# Interface mutations in an antibody Fv against malonate decarboxylase acyl carrier protein

Target, bacterial malonate decarboxylase acyl carrier protein: METLNFKYAATKKISNRAHVGVVGSGDLEVLMEPSNDNFATVVIRTRFDGYKEIWKNILDEFFSTNAVAASFEINDFGATPGMVSMRLFQALEVSENE

Starting Fv: VH: QVQLQESGPGLVKPSETLSLTCTVSGGWLDSKFSDWGWIRQPPGKGLEWIGSIDHKGSTYYNPSLKSRVTISVDTSKNQFSLKMNSMTAADTAVYYCARIIVSRGKGGKGRRLAYVAYWGQGTLVTVSS VL: QSALTQPPSVSGAPGQRVAISCTGSSATIGAKNKVHWYQQLPRTAPKLLIYGSKRRASGVPDRFSGSQSGTSASLVITGLQPEDEADYFCQSVDSNTNRLVFGTGTKVTVL

This is the structural model for those sequences.
């Protein structure tokens, strides 16, 4: 198990928190909360070591078009890159809708 | 999976202190999104929140129990604990540890969001001589 | 006394709709605090069903829905299944004391 930290400049504000996914095999939990600063900060707790570059690639792509000012916590239990992306977009959708 | 597991004695004598520990596997006690709490349920009855501890070590207690409750955390063991003094028969219950997801709010209106995302399996504590 | 009141029981046949009310006070639901729902199967721990008044926890079927209005909240189960037979608890926050407050519980019986 390892903890990874990422930080991105943010241009968009959100007003709603999100909680999506499950802490279970082949999935992940995403917790997301608006922040008062101009950053997206991401803490990843993942079951598997050594995948930092894969995580970086997923997050770089996501935040290149979705740079929202928020704190993210990701609890991963073996999700595929596609599942990670899907849960991030799901969290974003929830955060923009009440 | 994230799992919460209670441990401690199942039998406590009247006037003595209950001491329970919750071991957290697959999760981290330093998450700013979570408070870590204790909830009890007398057999066949409803649920009562006892108290919680946040990631900064601040504690929050049910006012009806505050005078005899202490919640603490041991980050080195990924554990948090409950001490409850002066136990009586009315304290006989299943005790659950809990991961409580919290919103820090936006200021102003006082709309709070706090809900239990994960429950331990529960441990029955009987208070009897 | 619990701050959130629920009917002691409701029942329905398979495929039917049941609704569970959760009535609070001006300090709980009436303060616009969100309402959450838990399912408790016999001899098991509660499990999160609905959070934020209307959001389903992951893995919860869409036949479960929640709503909130005024000083009350409601959990609705459509297409009732035998496995839905359980106790259901609502939960909110009391703004005066900042404590988590649970409902009195409702037993759902599938006929």
């Amino acid at each position: 198990m390892e903890t990874l930290n990422f930080k991105y400049a943010a241009t968009k504000k959100i007003s709603n928190r999100a909680h999506v996914g499950v802490v279970g095999s082949g999935d992940l939990e995403v917790l997301m909360e608006p922040s008062n600063d101009n950053f997206a900060t991401v803490v990843i707790r993942t079951r598997f070591d050594g995948y930092k570059e894969i995580w970086k690639n997923i997050l770089d792509e996501f935040f290149s078009t979705n740079a929202v000012a928020a704190s993210f916590e990701i609890n991963d239990f073996g999700a595929t890159p596609g599942m990670v992306s899907m849960r991030l977009f799901q969290a974003l959708e929830v955060s923009e809708n009440e | 999976q994230v799992q919460l597991q209670e441990s401690g004695p199942g039998l406590v004598k009247p006037s003595e202190t209950l001491s329970l520990t919750c071991t957290v596997s697959g999760g981290w006690l330093d998450s700013k999104f979570s408070d870590w709490g204790w909830i009890r349920q007398p057999p066949g009855k409803g649920l009562e929140w006892i108290g919680s501890i946040d990631h900064k070590g601040s504690t929050y207690y049910n006012p009806s129990l505050k005078s005899r409750v202490t919640i603490s955390v041991d980050t080195s063991k990924n554990q948090f604990s409950l001490k409850m003094n002066s136990m009586t028969a009315a304290d006989t219950a299943v005790y659950y540890c809990a991961r409580i997801i919290v919103s820090r709010g936006k200021g102003g209106k006082g709309r709070r969001l706090a809900y239990v995302a994960y429950w331990g399996q529960g441990t029955l504590v009987t208070v009897s001589s | 006394q619990s701050a959130l009141t629920q009917p002691p029981s409701v029942s329905g046949a398979p495929g039917q709709r049941v609704a569970i009310s959760c009535t609070g006070s001006s300090a709980t639901i009436g303060a616009k605090n969100k309402v959450h729902w838990y399912q408790q199967l016999p001899r098991t721990a509660p499990k999160l069903l609905i959070y934020g008044s209307k959001r389903r926890a992951s893995g919860v079927p869409d036949r479960f829905s929640g709503s909130q209005s005024g000083t009350s909240a409601s959990l609705v189960i459509t297409g009732l299944q035998p496995e839905d037979e359980a106790d259901y608890f609502c939960q909110s926050v009391d703004s005066n004391t900042n404590r988590l407050v649970f409902g009195t519980g409702t037993k759902v019986t599938v006929l």

The site lay mainly on the target's β-strands, where His19 and Leu31 sat among the charged Glu29, Glu33, Arg45 and Glu73, with Met1, Arg17 and Val23 in loops. Binder residues are marked HC (heavy chain) or LC (light chain), and unmarked residues belong to the target. Numbering is sequential along each chain.

All structures and mutational effects were computational predictions rather than measurements. Each variant was compared with its parent, the best design so far, and its mutations were kept only where stated.

## The acidic strands and His19

HC Arg104→Leu altered a CDR-H3 residue that only grazed Glu33. The modelled interaction got weaker, and the variant could not be placed reliably. Loss of a positive charge near an acidic surface may have been responsible.

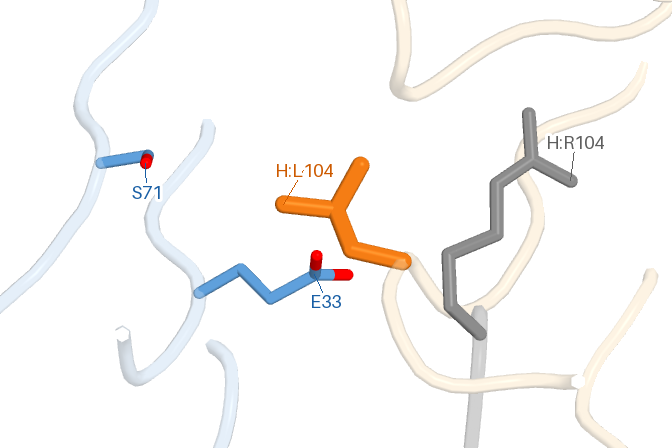
HC Arg104→Leu near Glu33 and Ser71, with the old side chain gray, the new one orange and target residues blue. Here and below, any dashes link polar atoms that lie close in one sampled model; some don't hold up in repeat predictions, and the text doesn't count them.

HC Ser31→Ala removed a CDR-H1 hydroxyl that hydrogen-bonded to Glu73. The variant scored about level with the parent. Alanine made little contact, but new backbone hydrogen bonds, from HC Lys32 and HC Phe33 to Glu73 and from HC Arg104 to Glu33, may have compensated.

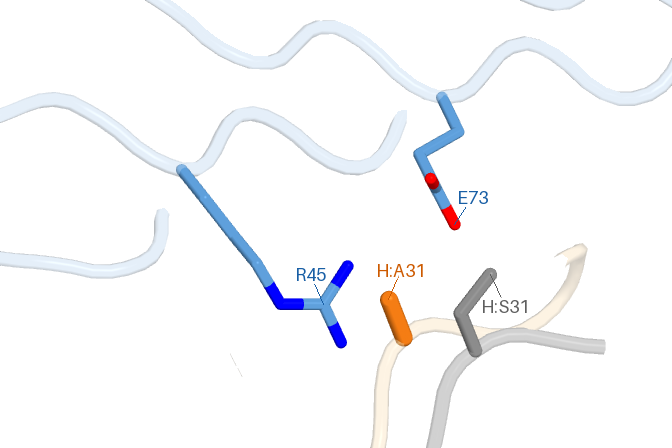
HC Ser31→Ala beside Arg45 and Glu73.

HC Tyr115→Trp enlarged a CDR-H3 ring that lay against His19 and hydrogen-bonded to it. This was predicted to impair binding severely. No dependable arrangement emerged; the indole perhaps fitted poorly and could not reproduce the hydroxyl's bond.

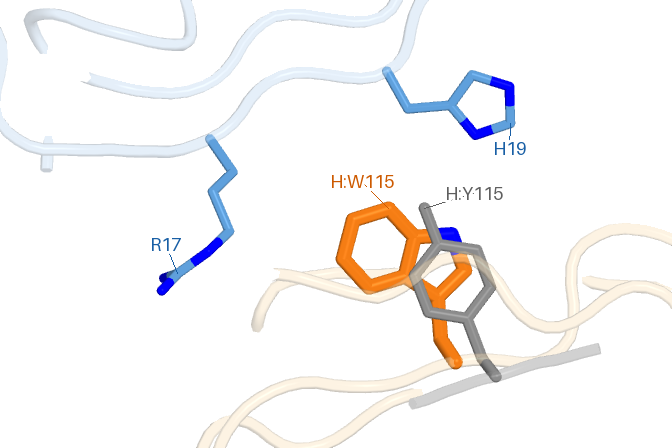
HC Tyr115→Trp beside Arg17 and His19.

HC Phe33→Met was combined with LC Tyr51→Leu. The CDR-H1 phenylalanine had rested on Leu31, Glu33, Ser71 and Glu73, while the framework tyrosine had contacted His19 and hydrogen-bonded to its backbone. The pair scored below the parent and left the pose uncertain. Either lost ring could have mattered.

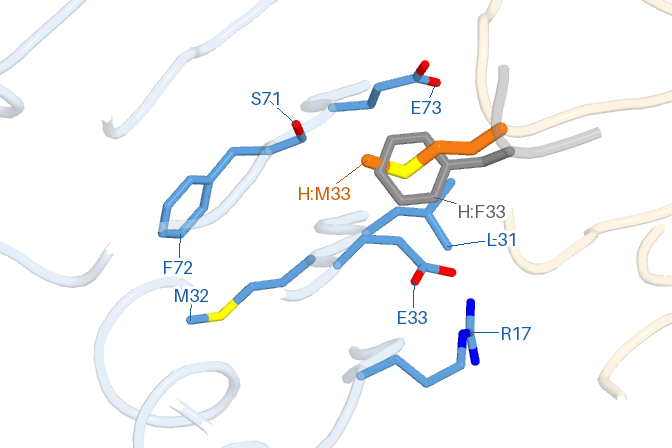
HC Phe33→Met among Leu31, Glu33, Ser71 and Glu73.

HC Tyr115→Ser kept a hydroxyl but removed the ring that met His19. The mutation was predicted to diminish binding. Its contacts could not be assigned, though serine was probably too short to reach the histidine.

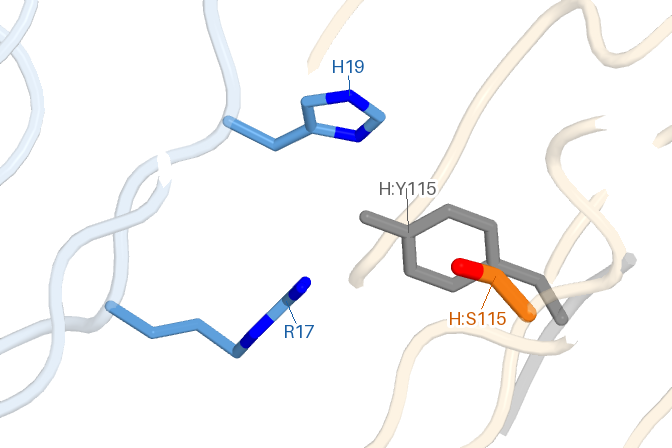
HC Tyr115→Ser beside Arg17 and His19.

HC Tyr115→Gln offered His19 a flexible amide in place of the same ring. It was predicted to destabilize the complex, again without a trustworthy pose. Together, the substitutions here suggested that neither aromaticity nor polarity alone could replace tyrosine's combination of ring and hydroxyl.

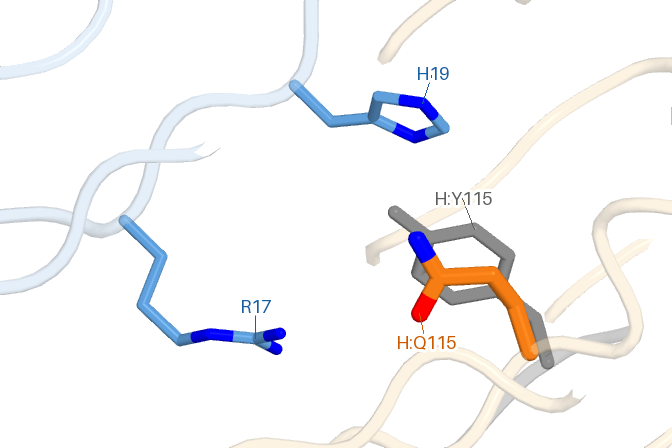
HC Tyr115→Gln beside Arg17 and His19.

LC Tyr51→His put a smaller ring in place of the other tyrosine that touched and hydrogen-bonded to His19. The modelled interaction got stronger, and this variant became the parent. The new histidine still leaned against His19 but lacked the backbone bond, which was apparently dispensable. The contacts did not explain the gain.

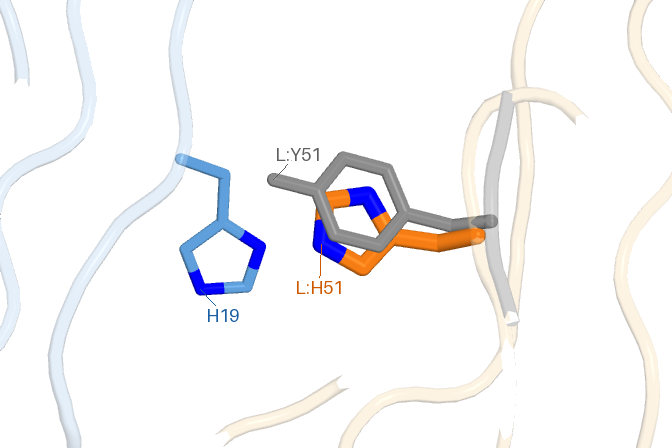
LC Tyr51→His next to His19.

## The Val23 loop and the Leu31–Pro34 strand

HC Tyr118→Leu replaced a CDR-H3 residue that, in the new parent, hydrogen-bonded to the Val23 backbone. Predicted binding was essentially unchanged. Leucine made no lasting target contact, suggesting that the bond had contributed little.

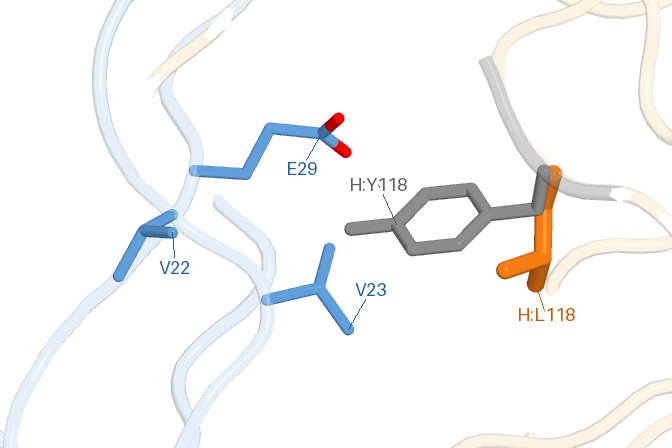
HC Tyr118→Leu near Val22, Val23 and Glu29.

HC Phe33→Met was next paired with HC Gly105→Phe, changing both the ring over Leu31 and a CDR-H3 glycine that skimmed Glu33. The combination was predicted to improve binding, and both mutations were carried forward. Methionine kept the old ring's packing partners, HC Phe105 settled against Pro34, and HC Ser103 gained a hydrogen bond to Glu33, while HC Lys32 lost one to Ser71. Aromatic rings pack well against proline, a plausible source of the gain, although this variant did not separate the mutations.

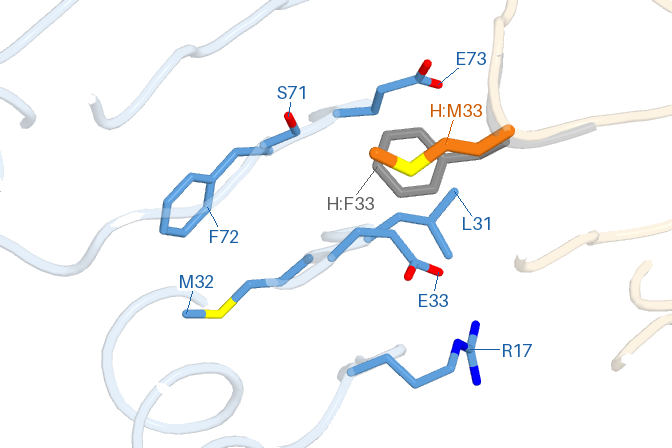
HC Phe33→Met among Leu31, Glu33, Ser71 and Glu73.

## The surface around Met1 and Arg45

HC Gly27→His added a CDR-H1 side chain where glycine had only brushed Arg45. The variant scored much like the parent. Histidine contacted Met1 and formed a backbone hydrogen bond with Arg45, but HC Trp28 lost its packing against Val23, possibly cancelling the benefit.

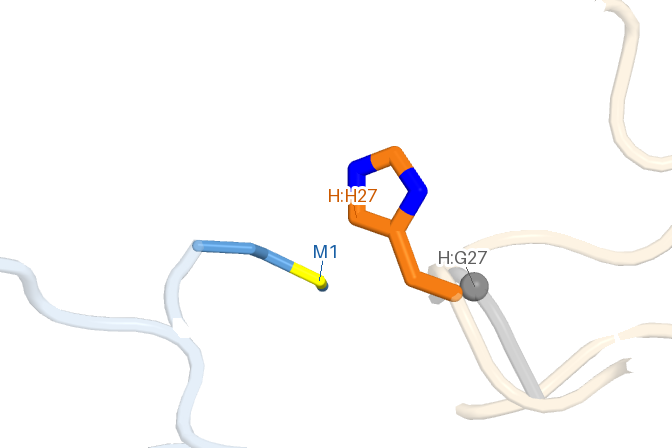
HC Gly27→His next to Met1.

HC Gly26→Tyr changed the neighbouring glycine, which had scarcely reached Met1. This was predicted to boost binding and was retained. Tyrosine packed against Met1, Arg45, Asn75 and Phe77 and hydrogen-bonded to the backbones of Arg45 and Asp76. It probably filled unused space, burying surface while satisfying polar backbone groups.

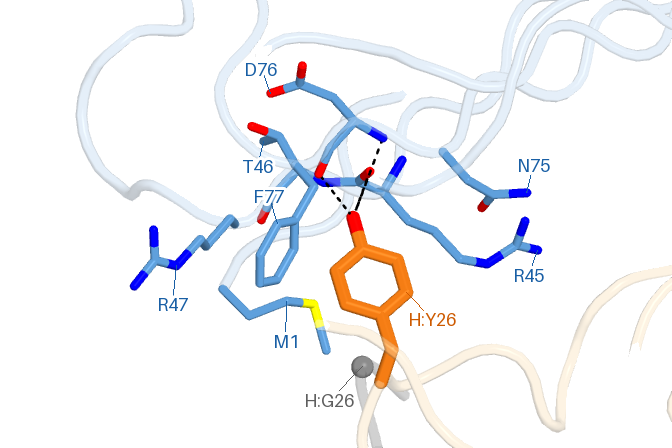
HC Gly26→Tyr among Met1, Arg45, Asn75, Asp76 and Phe77.

## CDR-H1 and CDR-H3 across the strands

HC Met33→Phe restored the original ring where methionine had contacted Leu31, Glu33, Ser71 and Glu73, with a backbone hydrogen bond to the last. The reversion scored above the parent and was kept. The ring had the same packing partners, although neither it nor HC Lys32 retained a backbone bond to Glu73. HC Arg99 gained a salt bridge to Glu73, and HC Ile101 met His19. The rigid ring may have seated the loops better, which indirectly pointed to HC Phe105 as the source of the earlier paired gain.

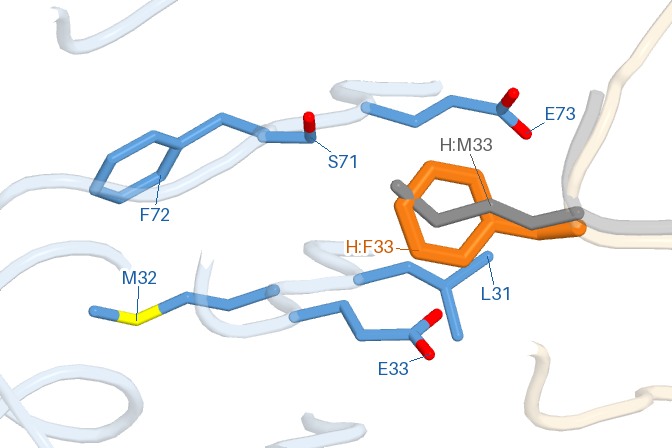
HC Met33→Phe among Leu31, Glu33, Ser71 and Glu73.

HC Gly108→Tyr and HC Tyr118→Phe changed a CDR-H3 glycine without persistent target contact and the tyrosine bonded to the Val23 backbone. The modelled interaction stayed about as strong. Neither new ring engaged the target consistently, and HC Ile101 lost its His19 contact. Both mutated positions appeared peripheral.

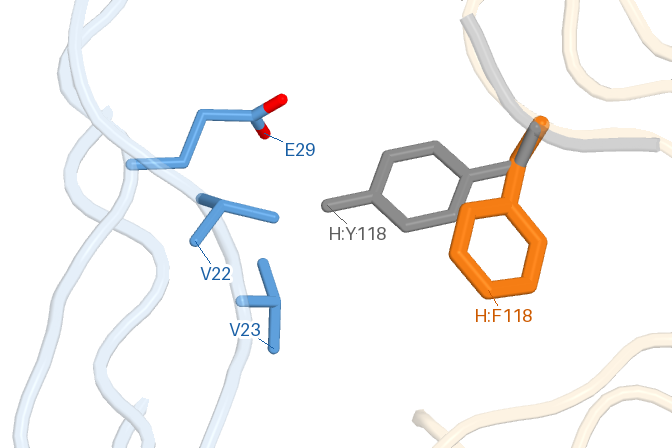
HC Tyr118→Phe near Val22, Val23 and Glu29.

HC Ser31→Asp introduced a carboxylate where serine had hydrogen-bonded to Glu73. The variant scored far below the parent and had no well-defined placement. Because alanine had been tolerated in the starting design, repulsion from Glu73 was a likelier cause than loss of the hydroxyl.

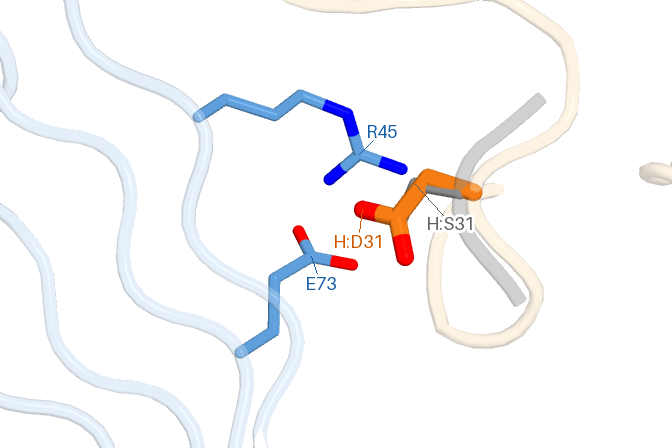
HC Ser31→Asp beside Arg45 and Glu73.

HC Trp28→Gly removed a CDR-H1 indole that covered Val23 and Asn75. The mutation was predicted to impair binding. Glycine made only glancing contact with Arg45, HC Val2 lost its contacts with Val23 and Phe77, and HC Tyr26 no longer packed against Arg45. New contacts from HC Phe33 to Met32 and HC Tyr118 to Glu29 evidently did not compensate. The indole may therefore have supported its neighbours as well.

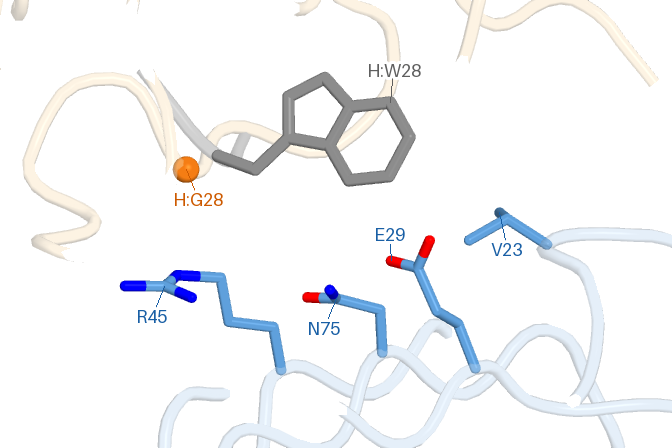
HC Trp28→Gly among Val23, Glu29, Arg45 and Asn75.

HC Trp28→Leu, with HC Arg99→Asp, shrank the same side chain and reversed a CDR-H3 charge that had formed salt bridges with Glu29 and Glu73. The modelled interaction became much weaker, and its geometry was unresolved. An aspartate facing these glutamates was probably repelled, but the effect could not be separated from loss of the indole.

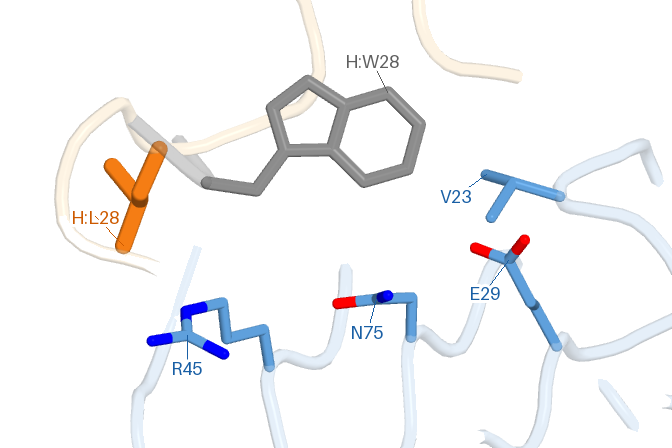
HC Trp28→Leu among Val23, Glu29, Arg45 and Asn75.

HC Tyr26→Lys replaced the residue that by then contacted Met1, Val23, Arg45, Asn75, Asp76 and Phe77. It was predicted to destabilize the complex. Lysine hardly engaged Met1 or Arg45, the salt bridge from HC Asp30 to Arg45 disappeared, and HC Ile101 left His19. A flexible cation probably could not reproduce the ring's packing and may have been disfavored beside Arg45.

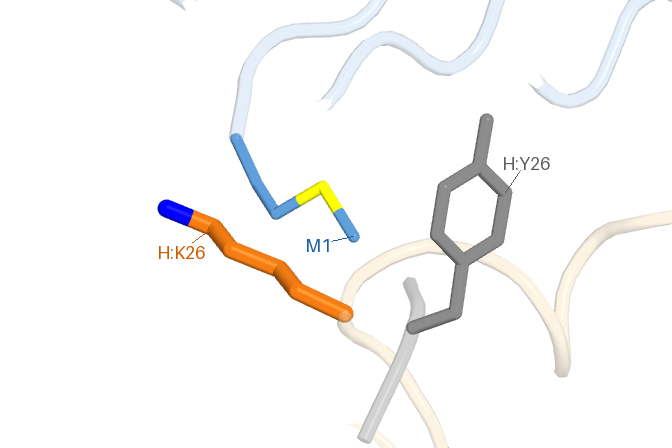
HC Tyr26→Lys next to Met1.

## The complete interface

The best design carried HC Gly26→Tyr, HC Gly105→Phe and LC Tyr51→His. It scored far above the starting Fv, and its interface was predicted with confidence.

Final Fv: VH: QVQLQESGPGLVKPSETLSLTCTVSYGWLDSKFSDWGWIRQPPGKGLEWIGSIDHKGSTYYNPSLKSRVTISVDTSKNQFSLKMNSMTAADTAVYYCARIIVSRFKGGKGRRLAYVAYWGQGTLVTVSS VL: QSALTQPPSVSGAPGQRVAISCTGSSATIGAKNKVHWYQQLPRTAPKLLIHGSKRRASGVPDRFSGSQSGTSASLVITGLQPEDEADYFCQSVDSNTNRLVFGTGTKVTVL

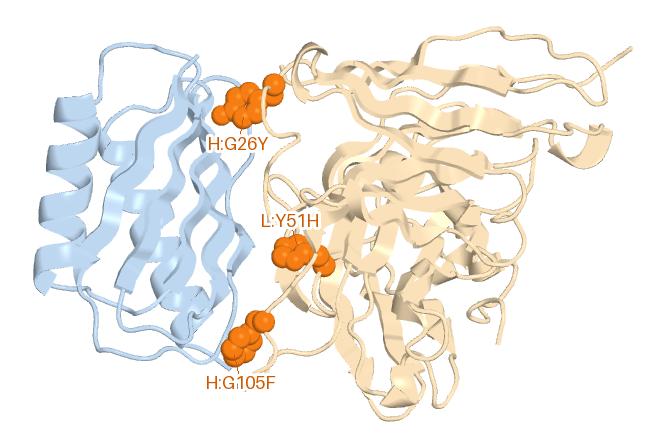
The final complex, with the target pale blue, the binder pale orange and side chains that differ from the start as orange spheres.

The predictions favored aromatic side chains spread across the site: HC Tyr26 by Met1 and Phe77, HC Trp28 over Val23 and Asn75, HC Phe33 over Leu31 and, less certainly, HC Phe105 against Pro34. At His19 they preferred HC Tyr115 and LC His51. The modelled interface also paired opposite charges, with HC Arg99 facing Glu29 and Glu73 and HC Asp30 facing Arg45, although neither was mutated alone. Near Glu33, HC Arg104 was preferred to leucine.

The predictions argued against acidic residues facing Glu73, lysine at HC 26, glycine at HC 28, and replacement of HC Tyr115. The hydroxyls of HC Ser31 and HC Tyr118 appeared dispensable, and rings added at HC 27 and HC 108 brought no evident benefit.